# Mutating a minibinder against a DUF995 domain-containing protein

The target is a DUF995 domain-containing protein from Enterobacterales.

Target sequence: MLSLKFFRFLIISVVLSSTQLMASTEKPVKGRFVITQKGETLNDGSRESITWLFNIDGNGGGALKNSSWHAFFTCDGVYKITQDSGQLEFMWDRNANPKKVCYTPSPQFIMKKENGHWLIKSKLFPWGDGGWEQIEKITEN

Starting binder sequence: DDEEQMERFYRSRREIERFLRKRFPDNPEILALAEEVLRGIRSLDDVQRFFAAVGQEDVEALRAIAAELRARQEAAA

Backbone model:
């Protein structure tokens, strides 16, 4: 194990010119992101949509709102957001949500940018760990 | 209003069943337990405990809730 420190010193000599520490200064993600999910088709052929708005402040925080009546058992509220290697992790901020509990373990959402597109996934209802879905950044044009 | 929120929950039952299949695709025991609990839910407290157990993937909590709901149903008969 002490040789691991010396091995890391040798790698650090090589890596100091291109370290992940330099990559850790990546630009903070900031903005408003929206995804609309179609609900289940009801017996009369209608369906309700759920629109999710993620507001990312670029300073380690954010908020989630949805436009659905499902809000009472979703995790709308305030999050702490960590960013590492191009992925954002949304961690429920219990202190910022004193009257609501999100029972799904953190991170409740993970976002990334891949091939010019923003992607999101979650284990929460109604996502259920179904893989990456495309989310759109709102442009203020 | 608790009554309005319970009605909204009941309307979501099919969506919740689909979600459970996406959350636990390879665990028929968890699916069967969660579906049994879902059928027995009658209050917001039941809803809250259900989502807590599902969110934490707590099989023993699901078993305990299912047993409690069965007992309540038998006592009401």

All structures and outcomes here are computed predictions, and none has been tested by experiment.

## Gln5Val + Leu33Tyr + Gln56Asp

What does one mutation in each of the binder's three helices do?

Result: The modelled interaction gets weaker, so the starting design remains the running best. Binder Val5 meets target Phe73, but binder Val47 leaves target Phe72, and binder Lys22 loses its hydrogen bond to the backbone of target Pro126. Tyr33 stays off the interface and Asp56 only grazes it, apparently offering little in return.

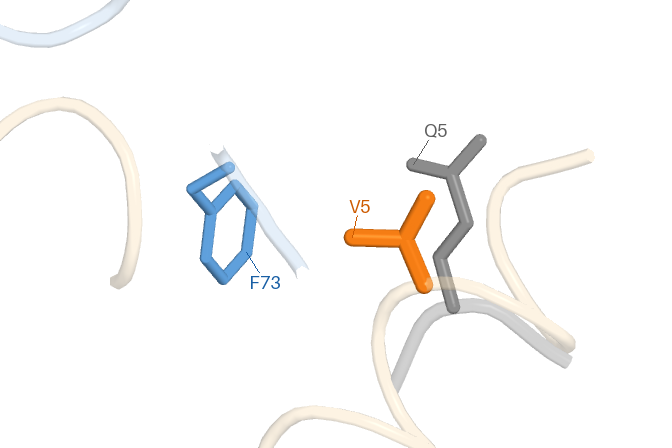
Gln5Val beside target Phe73, with the old binder overlaid on the new pose, the old side chain gray, the new one orange and the target blue. The close-ups each come from a single predicted structure, whose polar contacts are dashed; only those that persist from model to model count as bonds in the text.

## Leu44Val + Gly55Ala + Gln56Asp

How does the design respond to mutations confined to helix 3?

Result: This mutant is expected to reduce affinity sharply and is dropped. Shortening binder Leu44 to valine removes its nonpolar contact with target Phe72. Binder Ala55 and Asp56 reach target Lys123 and Pro105, respectively, but binder Phe19 slips off target Leu124 and Gly128. The lost packing probably outweighs the gains.

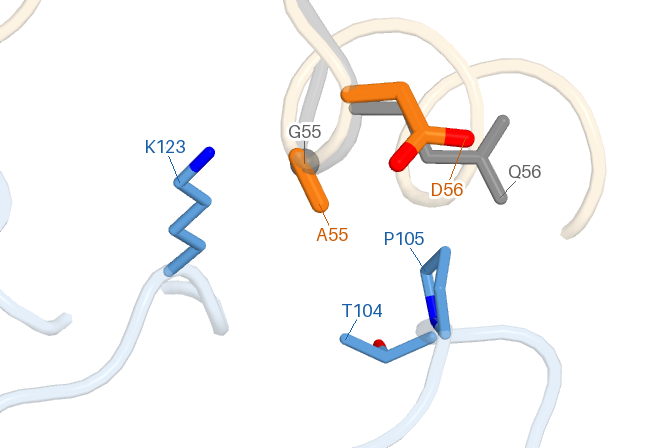
Gly55Ala + Gln56Asp near target Thr104, Pro105 and Lys123, with the old binder overlaid on the new pose.

## Phe9Val + Ser12Tyr + Glu15Tyr

What if helix 1 gives up a phenylalanine and takes on two tyrosines?

Result: Predicted affinity is essentially unchanged, and the starting design stays. Binder Tyr12 keeps serine's contact with target Trp69, adds target Leu42 and hydrogen-bonds to target Glu48. Binder Tyr15 reaches beyond target Phe125 to bond with the target's Lys38 backbone, while Val9 loses the old ring's light contact. A broader interface alone does not ensure a predicted gain.

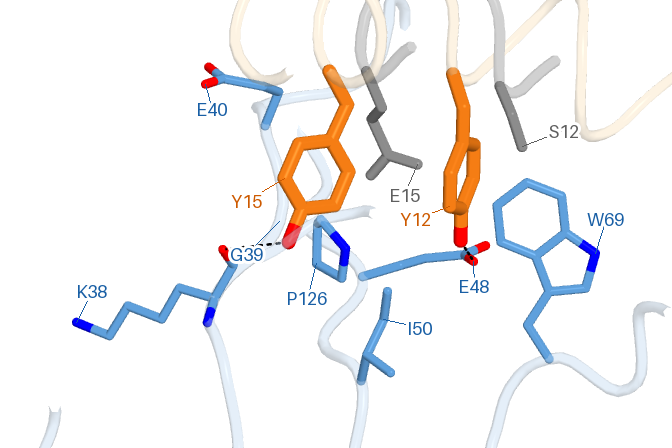
Glu15Tyr + Ser12Tyr among target Lys38, Glu40, Glu48, Ile50, Trp69 and Pro126.

## Arg11Trp + Phe19His + Arg23Gln

What follows from replacing Phe19 and two arginines in helix 1?

Result: The modelled interaction becomes much weaker, and the mutant is discarded. Binder His19 retains only Phe125 and Pro126 of phenylalanine's target partners, Gln23 loses arginine's hydrogen bond to the backbone of target Lys123, and Trp11 finds no steady partner. The pose shifts, and binder Glu15 and Ile16 leave target Phe125. A smaller, more polar ring may suit this largely nonpolar loop poorly.

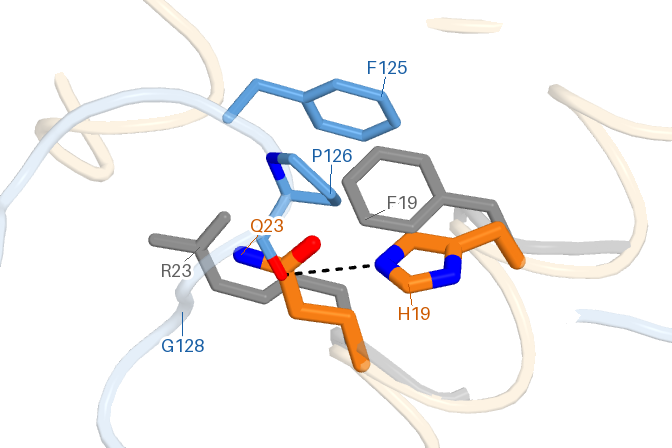
Phe19His + Arg23Gln near target Phe125, Pro126 and Gly128, with the old binder overlaid on the new pose.

## Arg8Gln + Ser12Phe + Phe19Trp + Gly55Ala

How do larger side chains at binder positions 12 and 19 fare alongside Gln8 and Ala55?

Result: The modelled interaction gets stronger, making this the running best. Where serine touched only target Trp69, binder Phe12 also meets target Phe73 and Phe125. Binder Trp19 still lies against target Leu124, Phe125 and Pro126, and adds a hydrogen bond to the target's Trp127 backbone. Binder Gln8 trades arginine's contact with target Trp69 for a bond to the backbone of target Phe72, while Ala55 makes only light contact.

Burying aromatic surface while satisfying backbone groups plausibly explains the gain, although no single mutation can be credited.

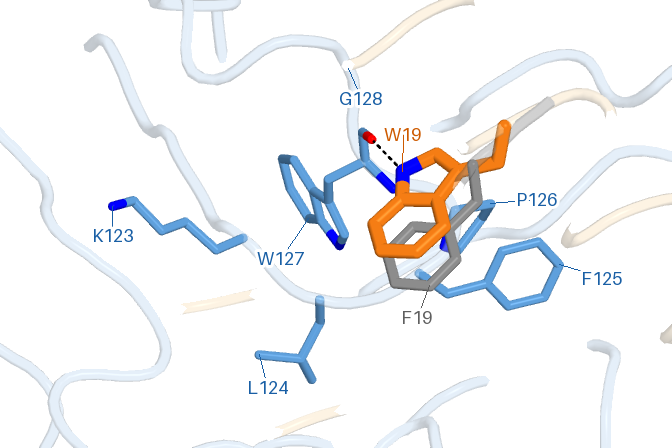
Phe19Trp beside the target loop from Lys123 to Gly128.

## Gln5Met + Phe12Tyr + Phe51Gln

What happens when two binder phenylalanines become more polar and Gln5 becomes methionine?

Result: Affinity is expected to fall, so the running best stands. Binder Tyr12 hydrogen-bonds to target Glu48 but leaves target Phe73 and Phe125. Binder Gln51 also gives up close packing with those two rings, while Met5 merely keeps an existing contact with target Phe72. New salt bridges elsewhere seem unable to make up for the lost aromatic packing.

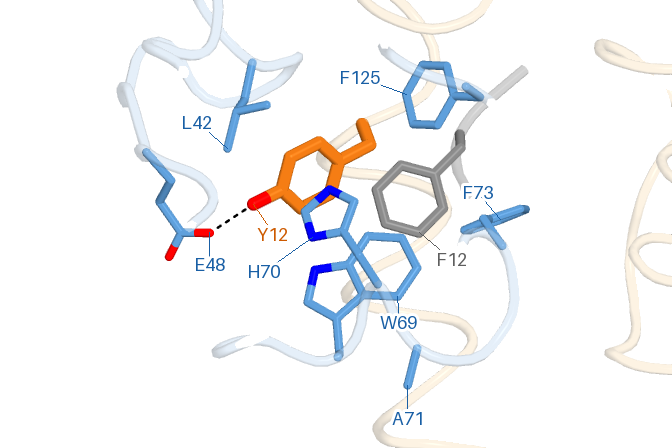
Phe12Tyr among target Leu42, Glu48, Trp69, His70, Phe73 and Phe125.

## Phe12Tyr + Ile16Leu + Val47Ala + Ala52Gly

How does binder Tyr12 fare with Leu16 and two smaller residues in helix 3?

Result: The modelled interaction weakens, and these mutations are left behind. Binder Tyr12 keeps only target Trp69, although Leu16 preserves the contact with target Phe125. Binder Ala47 no longer reaches target Phe72, nor does binder Gly52 reach target Pro105. Thinner nonpolar packing is a likely cause, and glycine may also loosen the helix.

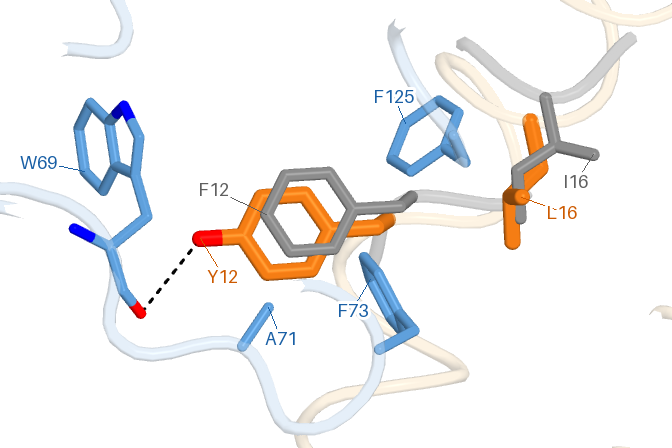
Phe12Tyr + Ile16Leu near target Trp69, Ala71, Phe73 and Phe125.

## Gln5Val + Arg11Gln + Glu15Asn

What comes of replacing two charges in helix 1 with amides and adding Val5?

Result: These mutations are expected to enhance affinity and join the running best. Binder Val5 touches target Phe72, as glutamine did. Binder Gln11 gives up a salt bridge to target Glu48, and Asn15 keeps target Phe125 while leaving target Glu40. Removing a negative charge near that glutamate may help, but the contacts do not clearly explain the gain. Elsewhere, binder Phe51 picks up target Tyr103.

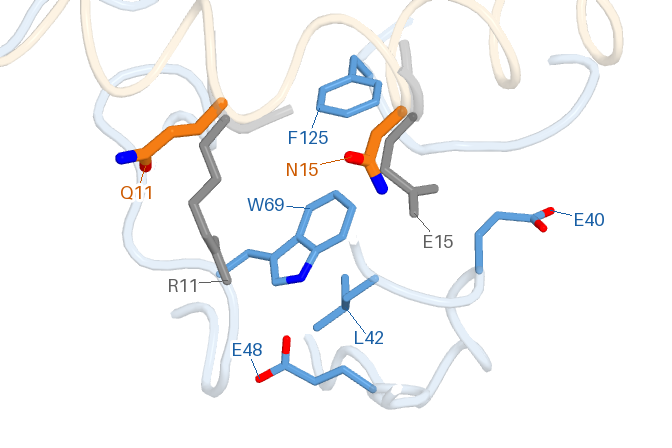
Glu15Asn + Arg11Gln near target Glu40, Leu42, Glu48, Trp69 and Phe125.

## Glu17Ala + Val47Ile + Ala52Thr

What do slightly larger side chains in helix 3 do, together with binder Ala17?

Result: The modelled interaction strengthens, and the mutant becomes the running best. Binder Ile47 and Thr52 keep their predecessors' contacts with target Tyr103 and Pro105, respectively, while Ala17 remains off the interface. Nearby, binder Val5 meets target Tyr103, binder Gln48 hydrogen-bonds to that tyrosine's backbone, and binder Ala55 settles against target Pro105. The modest extra bulk may improve the fit along this loop.

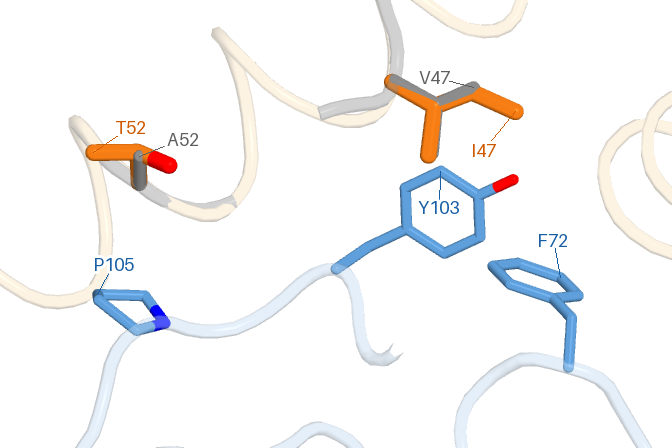
Ala52Thr + Val47Ile beside target Phe72, Tyr103 and Pro105.

## Phe9Ile + Ile16Trp + Arg18His

What if helix 1 loses a ring at position 9 and acquires rings at 16 and 18?

Result: Predicted affinity drops steeply, and the mutant is set aside. In the running best, binder Phe9 touches target Phe72, binder Ile16 touches target Phe125, and binder Arg18 bonds to the backbone of target Thr41. The mutant cannot be placed reliably, so its contacts are unknown and crowding by Trp16 is only a guess.

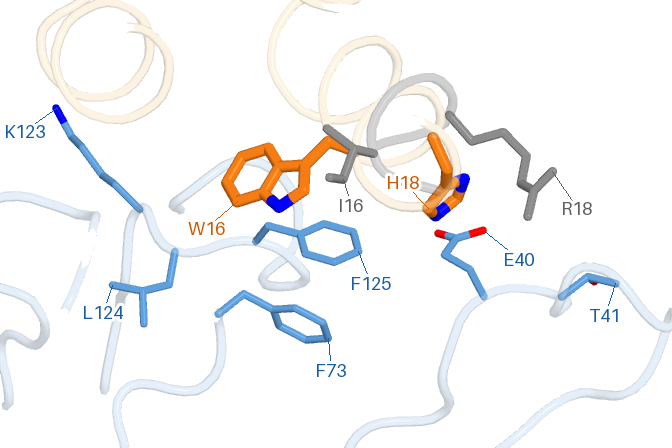
Arg18His + Ile16Trp overlaid on the earlier design's pose, near target Glu40, Thr41, Phe73 and Phe125.

## Arg14Leu + Thr52Ile + Ala55His

How does the binder respond to Ile52 and His55, with Leu14 in helix 1?

Result: A much weaker modelled interaction leaves the running best in place. Binder His55 hydrogen-bonds to target Thr104 but loses target Lys123, and Ile52 touches target Tyr103 instead of Pro105. Position 14 still has no steady contact. Binder Gln8 loses its bond to target Phe72 and binder Val5 leaves target Tyr103, suggesting that bulk in helix 3 disturbs the fit of helix 1.

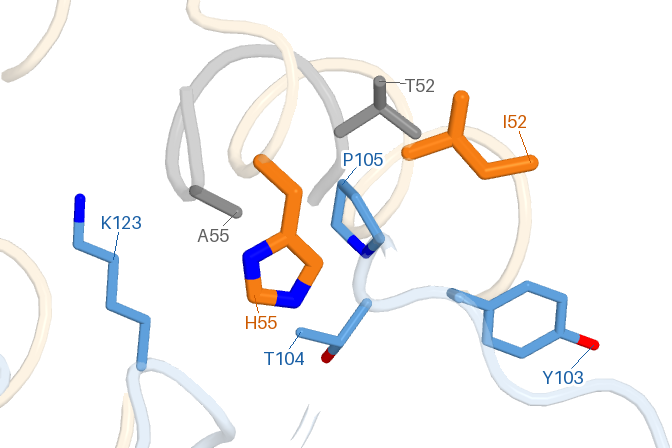
Ala55His + Thr52Ile near target Tyr103, Thr104, Pro105 and Lys123.

## Ile16Met + Leu44Lys + Ala55Ile

What do longer side chains at binder positions 16, 44 and 55 bring?

Result: They are expected to reduce affinity greatly and are not kept. Each adds packing: Met16 with target Phe73, Lys44 with target Tyr103 and Ile55 with target Thr104. However, binder Phe12 loses target Phe73, and binder Gln48 loses its bond to the backbone of target Tyr103. The new contacts may displace more valuable ones.

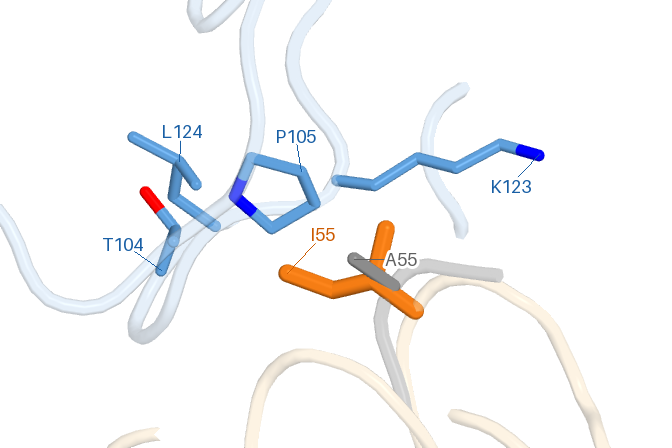
Ala55Ile among target Thr104, Pro105, Lys123 and Leu124.

## Ile16Gln + Arg23Leu + Thr52Ile + Ala55Lys

What happens when binder positions 16 and 55 turn polar while 23 and 52 turn nonpolar?

Result: The modelled interaction is far weaker, so the running best is unchanged. No dependable pose emerges to explain why. Judging from the earlier structure, Gln16 would put an amide where isoleucine meets target Phe125, and Lys55 would bring bulk and positive charge to where alanine meets target Pro105 and Lys123. Either could be unfavorable.

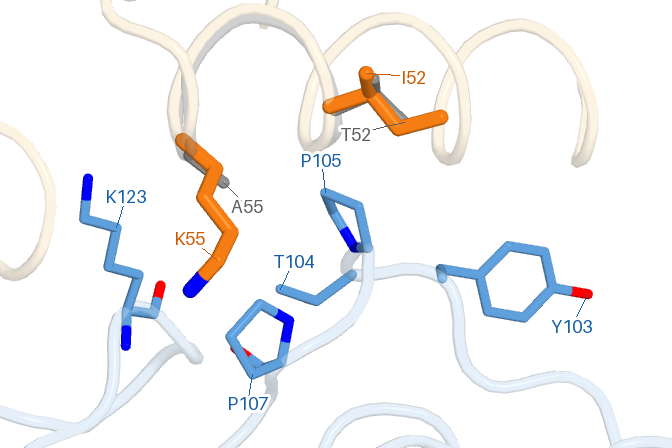
Ala55Lys + Thr52Ile overlaid on the earlier design's pose, near target Tyr103, Pro105, Pro107 and Lys123.

## Gln8Glu + Phe12Asn + Gly40Leu

How do an acid at binder position 8, a small amide at 12 and leucine at 40 fare?

Result: A large loss of affinity is predicted, and the mutant is dropped. Binder Asn12 keeps target Phe73 but loses target Trp69. Binder Glu8 hydrogen-bonds to target His70 in place of the target's Phe72 backbone, and binder Gln48 loses its bond to target Tyr103. Leu40 has no steady target contact. The missing ring and backbone bonds are plausible causes.

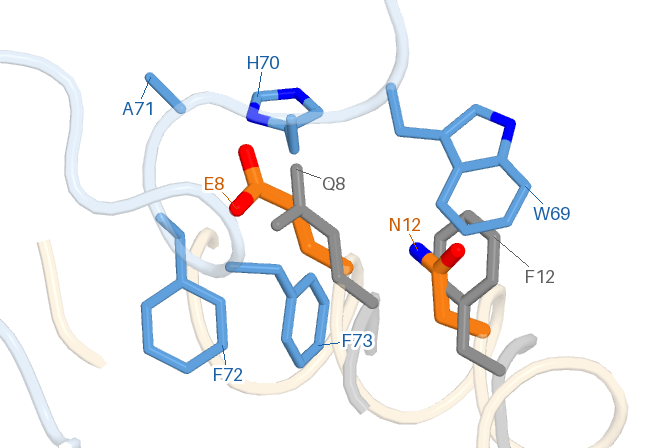
Gln8Glu + Phe12Asn beside the target loop from Trp69 to Phe73.

## Phe9His + Leu44Phe + Ile47Asn

What if binder position 44 turns aromatic while 9 and 47 become polar?

Result: The modelled interaction weakens greatly, and nothing is carried forward. Binder His9 loses target Phe72, and Asn47 leaves target Tyr103. Binder Phe44 does reach that tyrosine, but binder Val5 loses its contact with it and Gln48 its hydrogen bond. The added ring apparently cannot replace the nonpolar packing at 9 and 47.

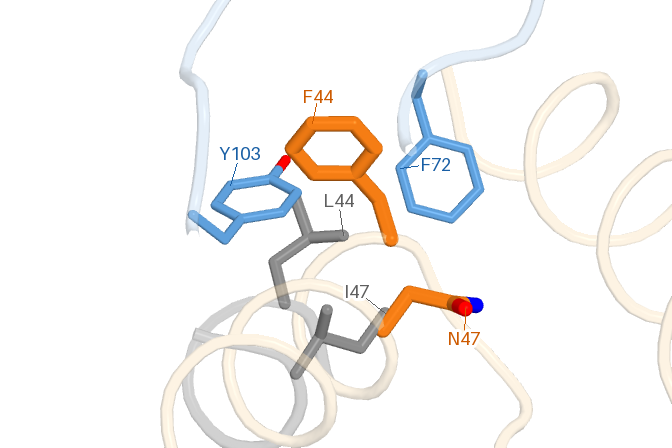
Ile47Asn + Leu44Phe near target Phe72 and Tyr103.

## Gln8Met + Asn15Arg + Phe51Val

What is the effect of replacing two amides in helix 1 and shrinking binder Phe51?

Result: Expected affinity is much reduced, and the running best stays. Binder Arg15 forms a salt bridge with target Glu48, but the hydrogen bonds from positions 8 and 15 to the target backbone disappear. Binder Val51 touches only target Phe73, whereas phenylalanine spanned target Phe72, Tyr103 and Phe125. The pose shifts, perhaps because those contacts held it in place.

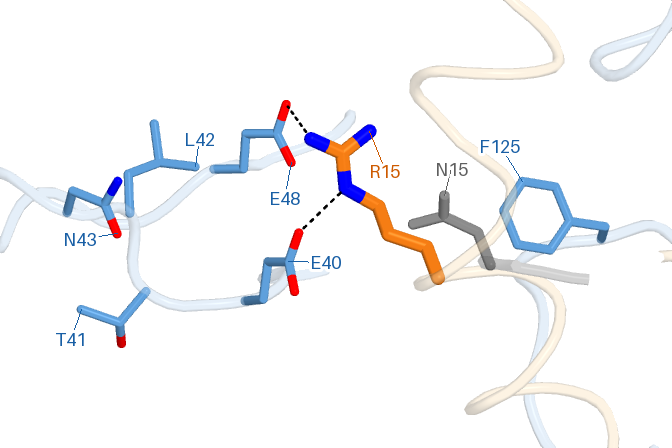
Asn15Arg among target Glu40, Thr41, Glu48 and Phe125.

## What this target wants from a binder

The best design overall carries Gln5Val + Arg8Gln + Arg11Gln + Ser12Phe + Glu15Asn + Glu17Ala + Phe19Trp + Val47Ile + Ala52Thr + Gly55Ala. Its modelled interaction is far stronger than the starting design's, and its interface is predicted with confidence.

Final binder sequence: DDEEVMEQFYQFRRNIARWLRKRFPDNPEILALAEEVLRGIRSLDDIQRFFTAVAQEDVEALRAIAAELRARQEAAA

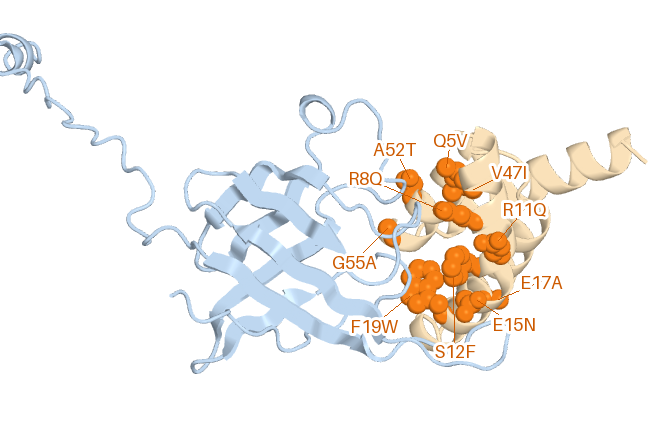
The whole final complex, with the target pale blue, the binder pale orange and side chains that differ from the start as orange spheres.

The predictions favor nonpolar packing against the target's aromatic loops, although every mutant combines several changes, so preferences at single positions are inferences. At the center, they favor binder Phe12 against target Trp69 and Phe73, binder Trp19 along target Leu124 to Trp127, and binder Phe51 across target Phe72, Tyr103 and Phe125. The binder's nonpolar Val5, Phe9, Ile16 and Ile47 fill in around those last three rings.

Around this core, they favor hydrogen bonds to the target backbone: binder Gln8 to target Phe72, binder Asn15 and Arg18 to target Thr41, and binder Gln48 to target Tyr103. Beside target Pro105, they favor compact residues such as binder Thr52 and Ala55.

The predictions disfavor mutants with smaller or more polar replacements for the central aromatics, bulky residues at binder position 55, or substitutions for binder Ile16. They tend to reward new contacts only when the central packing and backbone hydrogen bonds largely survive.